Side-chain chemistry of a nanobody against an enamine/imine deaminase

A protein surface rich in charged groups poses a hard problem for a binder. Water already satisfies those groups, so whatever covers them must replace the lost hydrogen bonds while also fitting the nonpolar patches in between. The site on this enamine/imine deaminase from Pseudomonadota was such a surface: a helical stretch mixing charged and hydrophobic residues, a strand bearing an arginine, and loops carrying aspartates. The binder was a 126-residue nanobody (VHH). All structures and binding outcomes here were computed, and none was measured.

Target sequence: MIRRHARTPIMHRVVEHNGVLYFGGIVADDRSLSMKGQTAQILAKVGKLLEENGSDKGKVLAATLYITDMALKDEMNAAWTEWFGAEDLPTRATIGVADLGPDTLIEVVVTAARG

Starting nanobody: QVQLQESGGGLVQPGGSLRLSCAASGFTLRDYNTYWVRQAPEKGLEWVSTIMRRSGRTWYKDSVKGRFTVSRDNAKNTLYLQMNSLKPEDAAQYYCAKSTGRRVSDGESGLQYLYRGQGTQVTVSS

Folding the sequences together gives this model.
């Protein structure tokens, strides 16, 4: 059974199937922040979404990170590894893209286990 | 041929100021994202600041925000870093750098493949 949550006019922000949570893309609210700051804010939002859906950071399975400047990747990684810690790091791909909109340095898509 | 030439480094006391310059040739500075990066002895490269191509939007590492200012003079094709309130932890070899378009895998540093000049040494006496 597929369960869909947090409806918007063009998507659901959360879809659940077979104990897996699929989250929509997440960007920072404050795009004036540096890459480290935008990443930290995204991860705080991910943490809240996980909690609201019966999950936690230890149950994140995979993440795809879209960034506009690969030179900022180490700043992203600093926020990433600080938030997850070594034991909870998911699988990951980081992909350079041309544009994510004004001052948006990063967007993250996360898949997590529920329960 | 692409060249970046940094200058303006030196020895300063804590709280002092320095202005670094980076003369670019072989490319138009505003057409690329450009950076200041630094390296202390036995440490990896560290990103310091970015100035974005065209727009000139700037970004800073948190530890230098409010103390360092990156700027660009497009007529002189020169990048600057004004460093105020210098601290011992700011001591490093400073490089200006530009993006190259080289692909970076998730296992690699995003800084290692930037095109960099020879650098200029900043020493802060403690």
């Amino acid at each position: 059974m597929i369960r869909r949550h947090a409806r918007t006019p063009i998507m659901h922000r959360v879809v659940e199937h077979n104990g897996v949570l699929y989250f929509g893309g997440i960007v920072a609210d404050d795009r004036s922040l540096s890459m480290k700051g935008q990443t930290a804010q995204i991860l705080a939002k991910v943490g809240k979404l996980l909690e609201e859906n019966g999950s936690d950071k230890g149950k994140v399975l995979a993440a795809t990170l879209y960034i506009t400047d690969m030179a900022l990747k180490d700043e992203m990684n600093a926020a990433w590894t600080e938030w997850f810690g070594a034991e909870d790091l998911p699988t990951r791909a980081t992909i350079g893209v041309a544009d994510l909109g004004p001052d948006t340095l990063i967007e993250v898509v996360v898949t997590a286990a529920r329960g | 041929q692409v060249q970046l030439q940094e200058s303006g480094g030196g020895l300063v006391q804590p709280g002092g100021s320095l202005r670094l310059s980076c003369a670019a040739s072989g490319f138009t500075l505003r057409d690329y994202n450009t950076y200041w990066v630094r390296q202390a002895p036995e440490k990896g490269l560290e990103w310091v600041s970015t100035i974005m191509r065209r727009s000139g939007r700037t970004w800073y590492k948190d530890s230098v925000k409010g103390r360092f200012t990156v700027s660009r003079d497009n007529a002189k094709n020169t990048l600057y870093l004004q460093m105020n309130s210098l601290k011992p932890e700011d001591a490093a070899q400073y490089y200006c750098a530009k993006s190259t378009g080289r692909r970076v895998s998730d296992g690699e540093s995003g800084l290692q493949y930037l095109y960099r000049g020879q650098g200029t040494q900043v020493t802060v006496s403690s």

Numbering ran sequentially along each chain, not by an antibody scheme. In the starting model, the binder's CDR1 loop met target D69 and A71, CDR2 reached target L33, S34, D103 and L105, and the framework lay against target L72 and E75. CDR3 spanned the target's helix around K73 and its strand from R92 to T94. Each variant was built on, and compared with, the best design so far, called the baseline. All substitutions were in the binder.

Variant 1. G110→L was a predicted regression from the baseline. This CDR3 glycine had only grazed target M70, A71, K73 and D74. With leucine, the binder could not be placed reliably, so its new contacts were unknown. A plausible reading was that the loop ran too close to the target helix to admit a branched side chain.

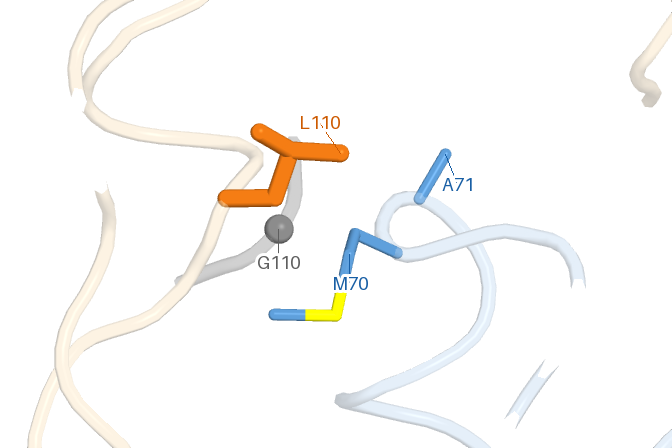
G110→L beside target M70 and A71, with the old side chain in gray, the new one in orange and target residues in blue. Dashes in these pictures mark polar contacts in a single prediction; a bond that most other predictions lack is treated as absent in the text.

Variant 2. D106→N, placed in the baseline, appeared unfavorable to predicted binding. The CDR3 aspartate had formed salt bridges with target K73 and R92, packed against A93 and T94, and hydrogen-bonded to both the side chain and backbone of T94. It also made a backbone hydrogen bond to target K73. The variant yielded no dependable model of the complex. Since asparagine nearly preserves aspartate's shape, the loss of negative charge was the likeliest cause.

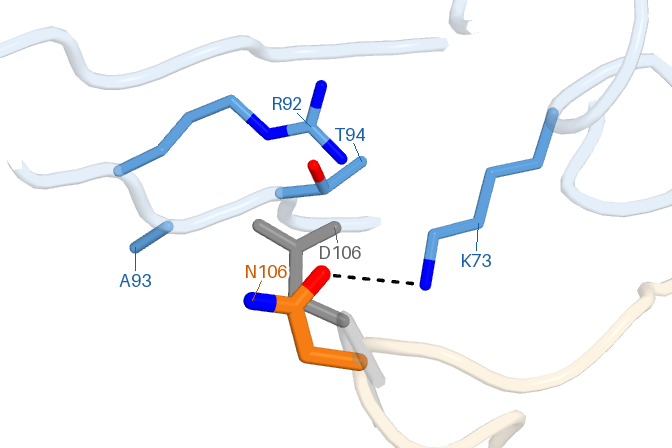
D106→N with target K73, R92, A93 and T94.

Variant 3. For D106→L, the computed verdict was an impaired binder. Leucine's side chain could offer neither a charge to target K73 and R92 nor a hydrogen bond to T94, and no clear binding arrangement emerged. Taken with the asparagine result, this suggested that neither a neutral polar group nor a hydrophobic one could stand in for the carboxylate.

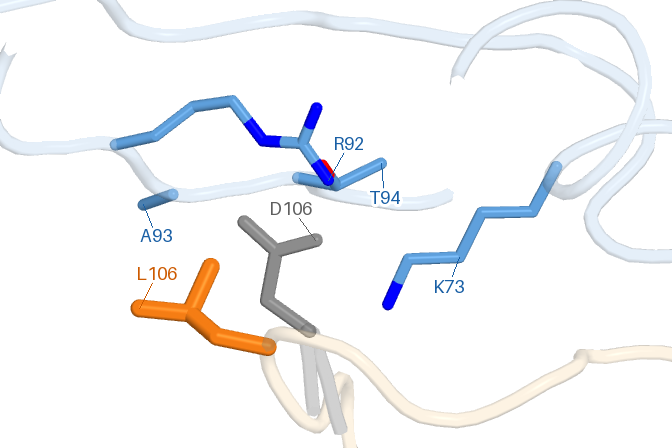
D106→L among target K73, R92, A93 and T94.

Variant 4. Relative to the baseline, G107→Y lowered predicted affinity. The glycine, in CDR3, had made only marginal contact with target K73, and the variant's position on the target was uncertain. So faint a contact did not explain the loss, though a bulky ring next to binder D106 may have disturbed the loop.

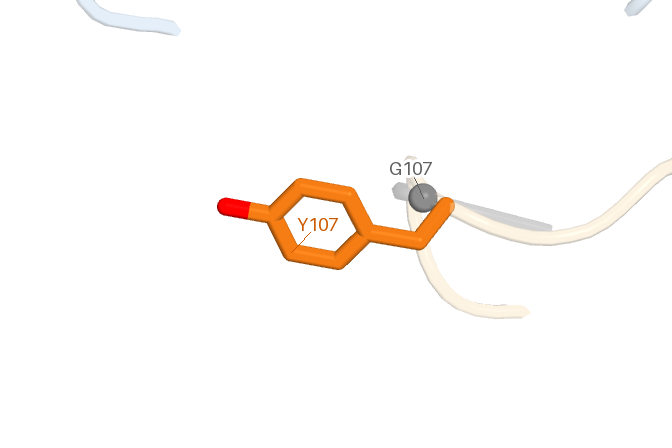
G107→Y, with no target residue near enough to be drawn.

Variant 5. With W59→K + L111→M, the expected affinity sank below the baseline. In CDR2, W59 had packed against target L33, S34, D103 and L105, while L111 in CDR3 had rested on target A71. The new contacts could not be established. Trading a broad aromatic face for a flexible, charged chain plausibly cost packing, but the methionine could also have contributed.

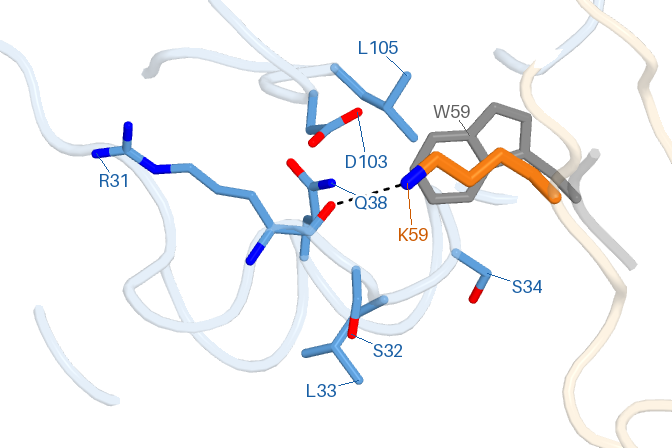
W59→K with target R31, S32, L33, S34, Q38, D103 and L105.

Variant 6. Y35→F + L111→F was modelled as a step back from the baseline. Y35 in CDR1 had hydrogen-bonded to target D69 and packed against D69 and A71, the same alanine that binder L111 touched. The variant had no trustworthy placement. Phenylalanine at 35 lacked the hydroxyl needed for that hydrogen bond, and at 111 it may have crowded the helix; the two effects could not be separated.

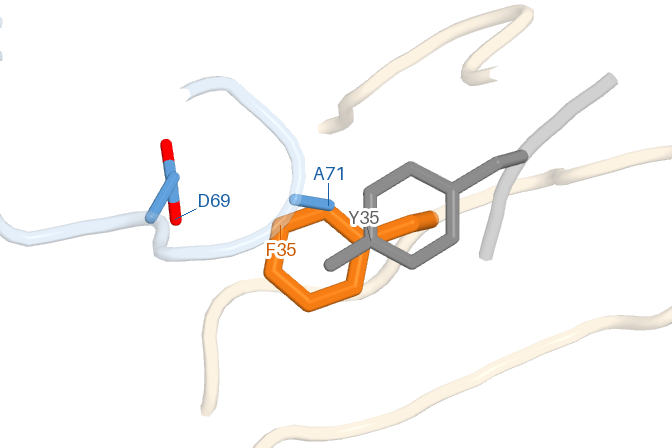
Y35→F beside target D69 and A71.

Variant 7. W59→F on its own appeared to work against predicted binding. Tryptophan had spanned two target loops, one bearing L33 and S34 and the other D103 and L105. Where phenylalanine would sit was unresolved, but its smaller ring probably could not cover both. Aromatic character alone seemed insufficient, and the starting design remained the baseline.

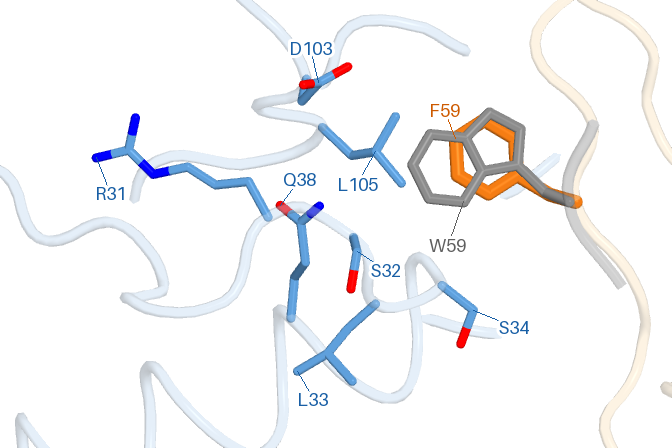
W59→F amid target R31, S32, L33, S34, Q38, D103 and L105.

Variant 8. For M52→V, the prediction was an improved binder. Neither methionine nor valine at this CDR2 position kept a steady contact with the target, so the contacts did not explain the gain. Valine is β-branched and favors extended backbone, which might have steadied the loop. M52→V was carried forward into the new baseline.

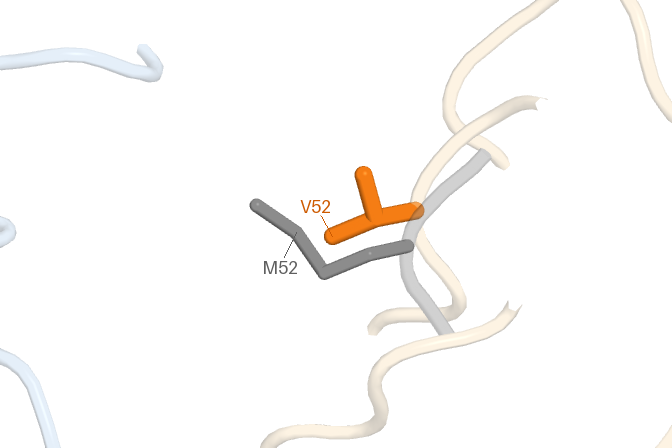
M52→V, with no target residue close enough to show.

Variant 9. Against that baseline, Y35→M sharply lowered predicted affinity. Methionine lacked both the hydroxyl that had bonded to target D69 and the rigid ring that had lain against D69 and A71, and the complex could not be modelled with confidence. Both replacements tried at 35 removed the hydroxyl and both fared worse, consistent with a role for that bond, although only this variant isolated the position.

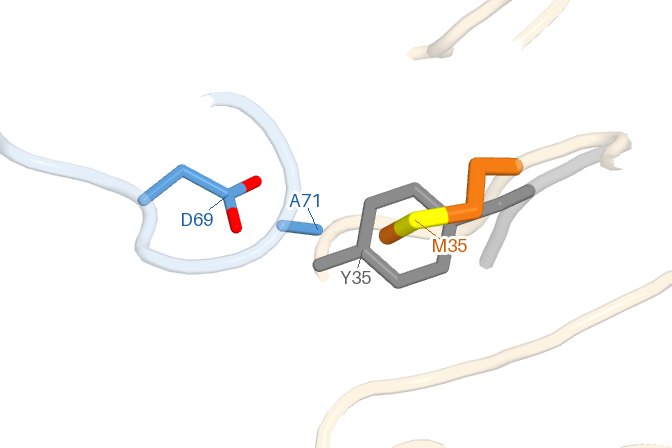
Y35→M next to target D69 and A71.

Variant 10. With T50→R + R57→G, the expected affinity fell far below the baseline. Both positions lay in CDR2, where T50 had just brushed target D69 and L72 and R57 had formed a salt bridge with target D103. No reliable arrangement was found for the variant. Glycine could not keep the salt bridge, and arginine at 50 added bulk near the target, so either or both might have been responsible.

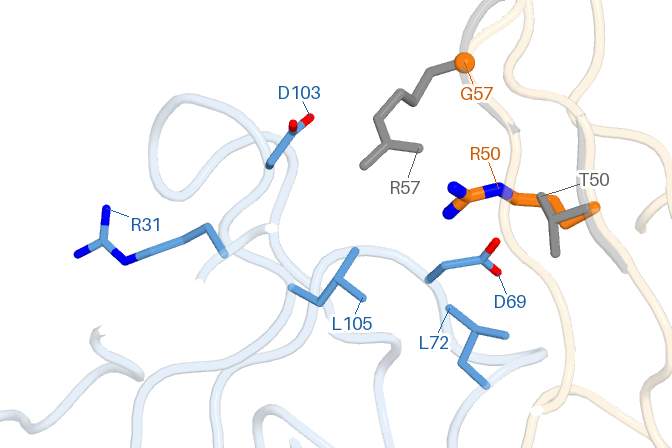
T50→R + R57→G laid onto the earlier design's pose, with target R31, D69, L72, D103 and L105.

Variant 11. Q112→K was a predicted improvement on the baseline. This CDR3 position had no persistent target contact before or after, leaving the gain without a direct explanation. The added positive charge might have complemented the site's acidic residues from a distance, but that was conjecture. Q112→K joined M52→V in the baseline.

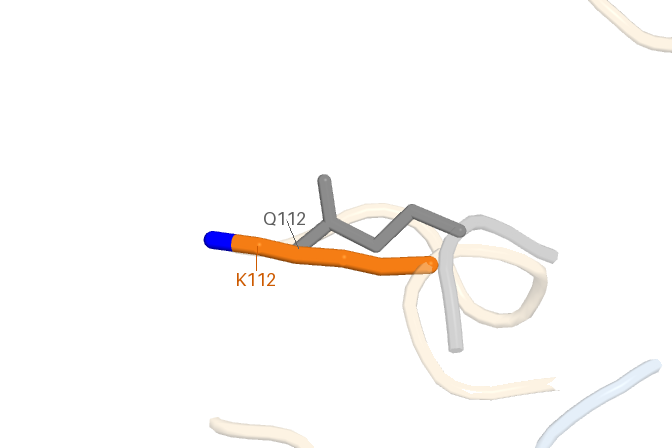
Q112→K, with no target residue within drawing range.

Variant 12. R53→K + G107→E, placed in the baseline, appeared favorable to predicted binding. Position 53 in CDR2 held no steady target contact as either residue, and glutamate at 107 gave up the glycine's faint touch on target K73 without gaining a partner. The contacts thus offered no explanation, and neither substitution could be credited alone. The result did suggest that the earlier trouble with tyrosine at 107 reflected no strict need for glycine. Both substitutions were carried forward.

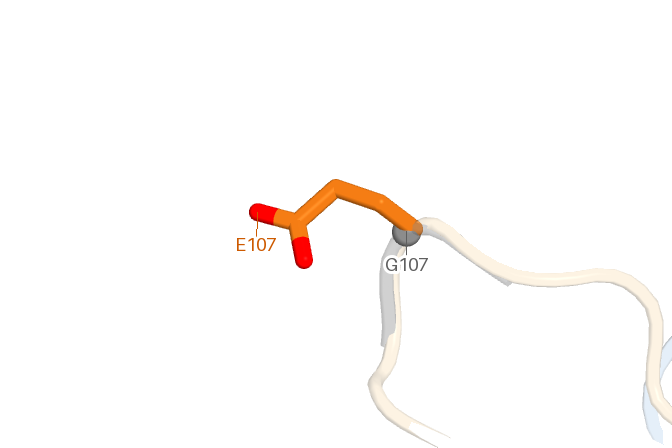
G107→E, with no target residue near enough to appear.

Variant 13. For S109→K, the computed verdict was a severely impaired binder. The CDR3 serine had hydrogen-bonded to target D74. Lysine might have seemed a natural partner for that aspartate, yet the variant settled into no convincing position. A short hydroxyl probably fitted a spacing that a long side chain could not, whatever its charge.

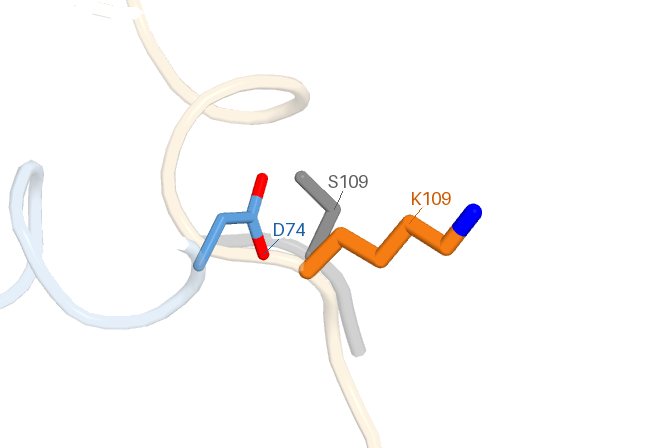
S109→K beside target D74.

Variant 14. Compared with the baseline, T50→R alone greatly lowered predicted affinity. Where threonine had lightly touched target D69 and L72, arginine packed against D69 and formed a salt bridge with it, while binder R57 gained packing on target D103. These added contacts did not account for the decline. Perhaps burying arginine cost more than it returned, or it competed with binder N33 and Y35 for target D69. Either way, T50→R did harm even with R57 intact, leaving the separate effect of R57→G unknown.

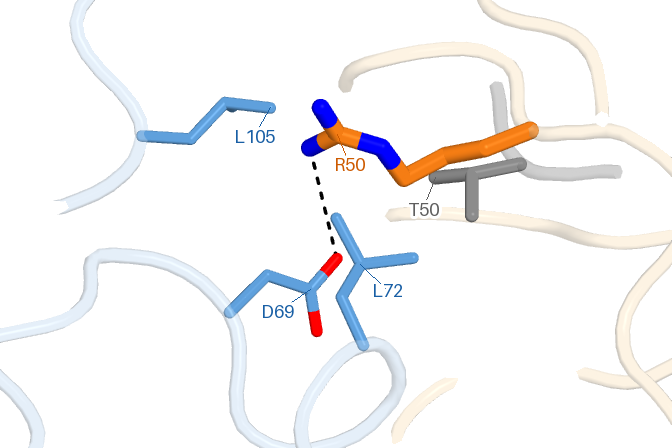
T50→R with target D69, L72 and L105.

Variant 15. With N33→Y, the expected affinity dropped far below the baseline. The CDR1 asparagine had hydrogen-bonded to target D69, and the variant's contacts could not be assigned. Tyrosine can also donate a hydrogen bond, but from much farther out along the side chain, so it probably overshot the aspartate or crowded its surroundings.

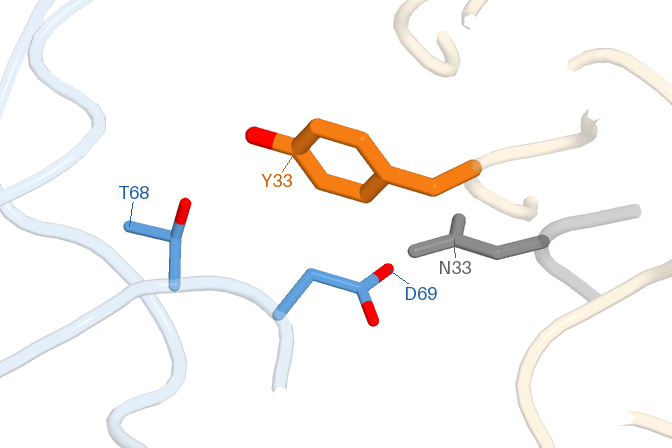
N33→Y near target T68 and D69.

Variant 16. S109→F was a large predicted regression from the baseline. The serine's hydrogen bond to target D74 disappeared, and phenylalanine packed against target M70 instead. The new hydrophobic contact apparently did not repay the loss. Since lysine had also fared badly here, the simplest inference was that this position suited a small hydrogen-bonding side chain.

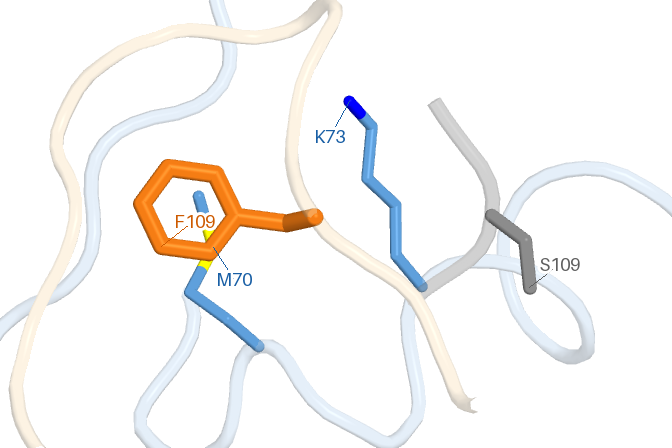
S109→F with target M70 and K73, the old binder laid onto the new pose.

The best design overall was variant 12, carrying M52→V + R53→K + G107→E + Q112→K. It was predicted to bind far better than the start, and its interface was modelled with confidence.

Final nanobody: QVQLQESGGGLVQPGGSLRLSCAASGFTLRDYNTYWVRQAPEKGLEWVSTIVKRSGRTWYKDSVKGRFTVSRDNAKNTLYLQMNSLKPEDAAQYYCAKSTGRRVSDEESGLKYLYRGQGTQVTVSS

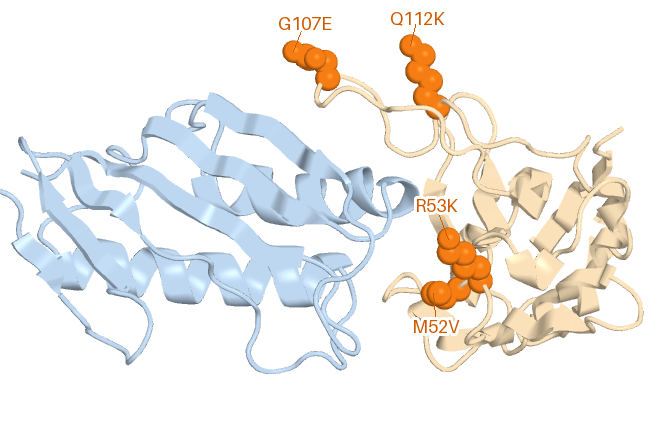
The whole final complex, with the target in pale blue, the binder in pale orange and the side chains that differ from the start as orange spheres.

None of the retained substitutions made a steady target contact, so their benefit was presumably indirect. Most starting contacts persisted. The final model added a hydrogen bond from binder D62 to target S34 and a backbone hydrogen bond from binder G110 to target D74. It no longer showed binder V104, W59 and D106 packing against target M70, L33 and A93, respectively.

For this target, the predictions favored polar groups of matching reach. On the binder, that meant a carboxylate at 106 for target K73, R92 and T94, a small hydroxyl at 109 for target D74, and asparagine at 33 with tyrosine at 35 for target D69. They also favored tryptophan's broad ring at 59, glycine at 110 and a compact residue at 50. The modelled interface further included salt bridges from binder R57 and K61 to target D103 and E75, and packing by binder W47, L111 and L114 against the helix, though none of these positions was varied alone.

The predictions disfavored neutralizing binder position 106, shrinking the ring at 59, replacing the tyrosine at 35, placing a large aromatic at 107, and adding bulk at 33, 50, 109 or 110, even where the larger residue made a new contact. They favored keeping the contacting side chains and seeking gains at the positions beside them.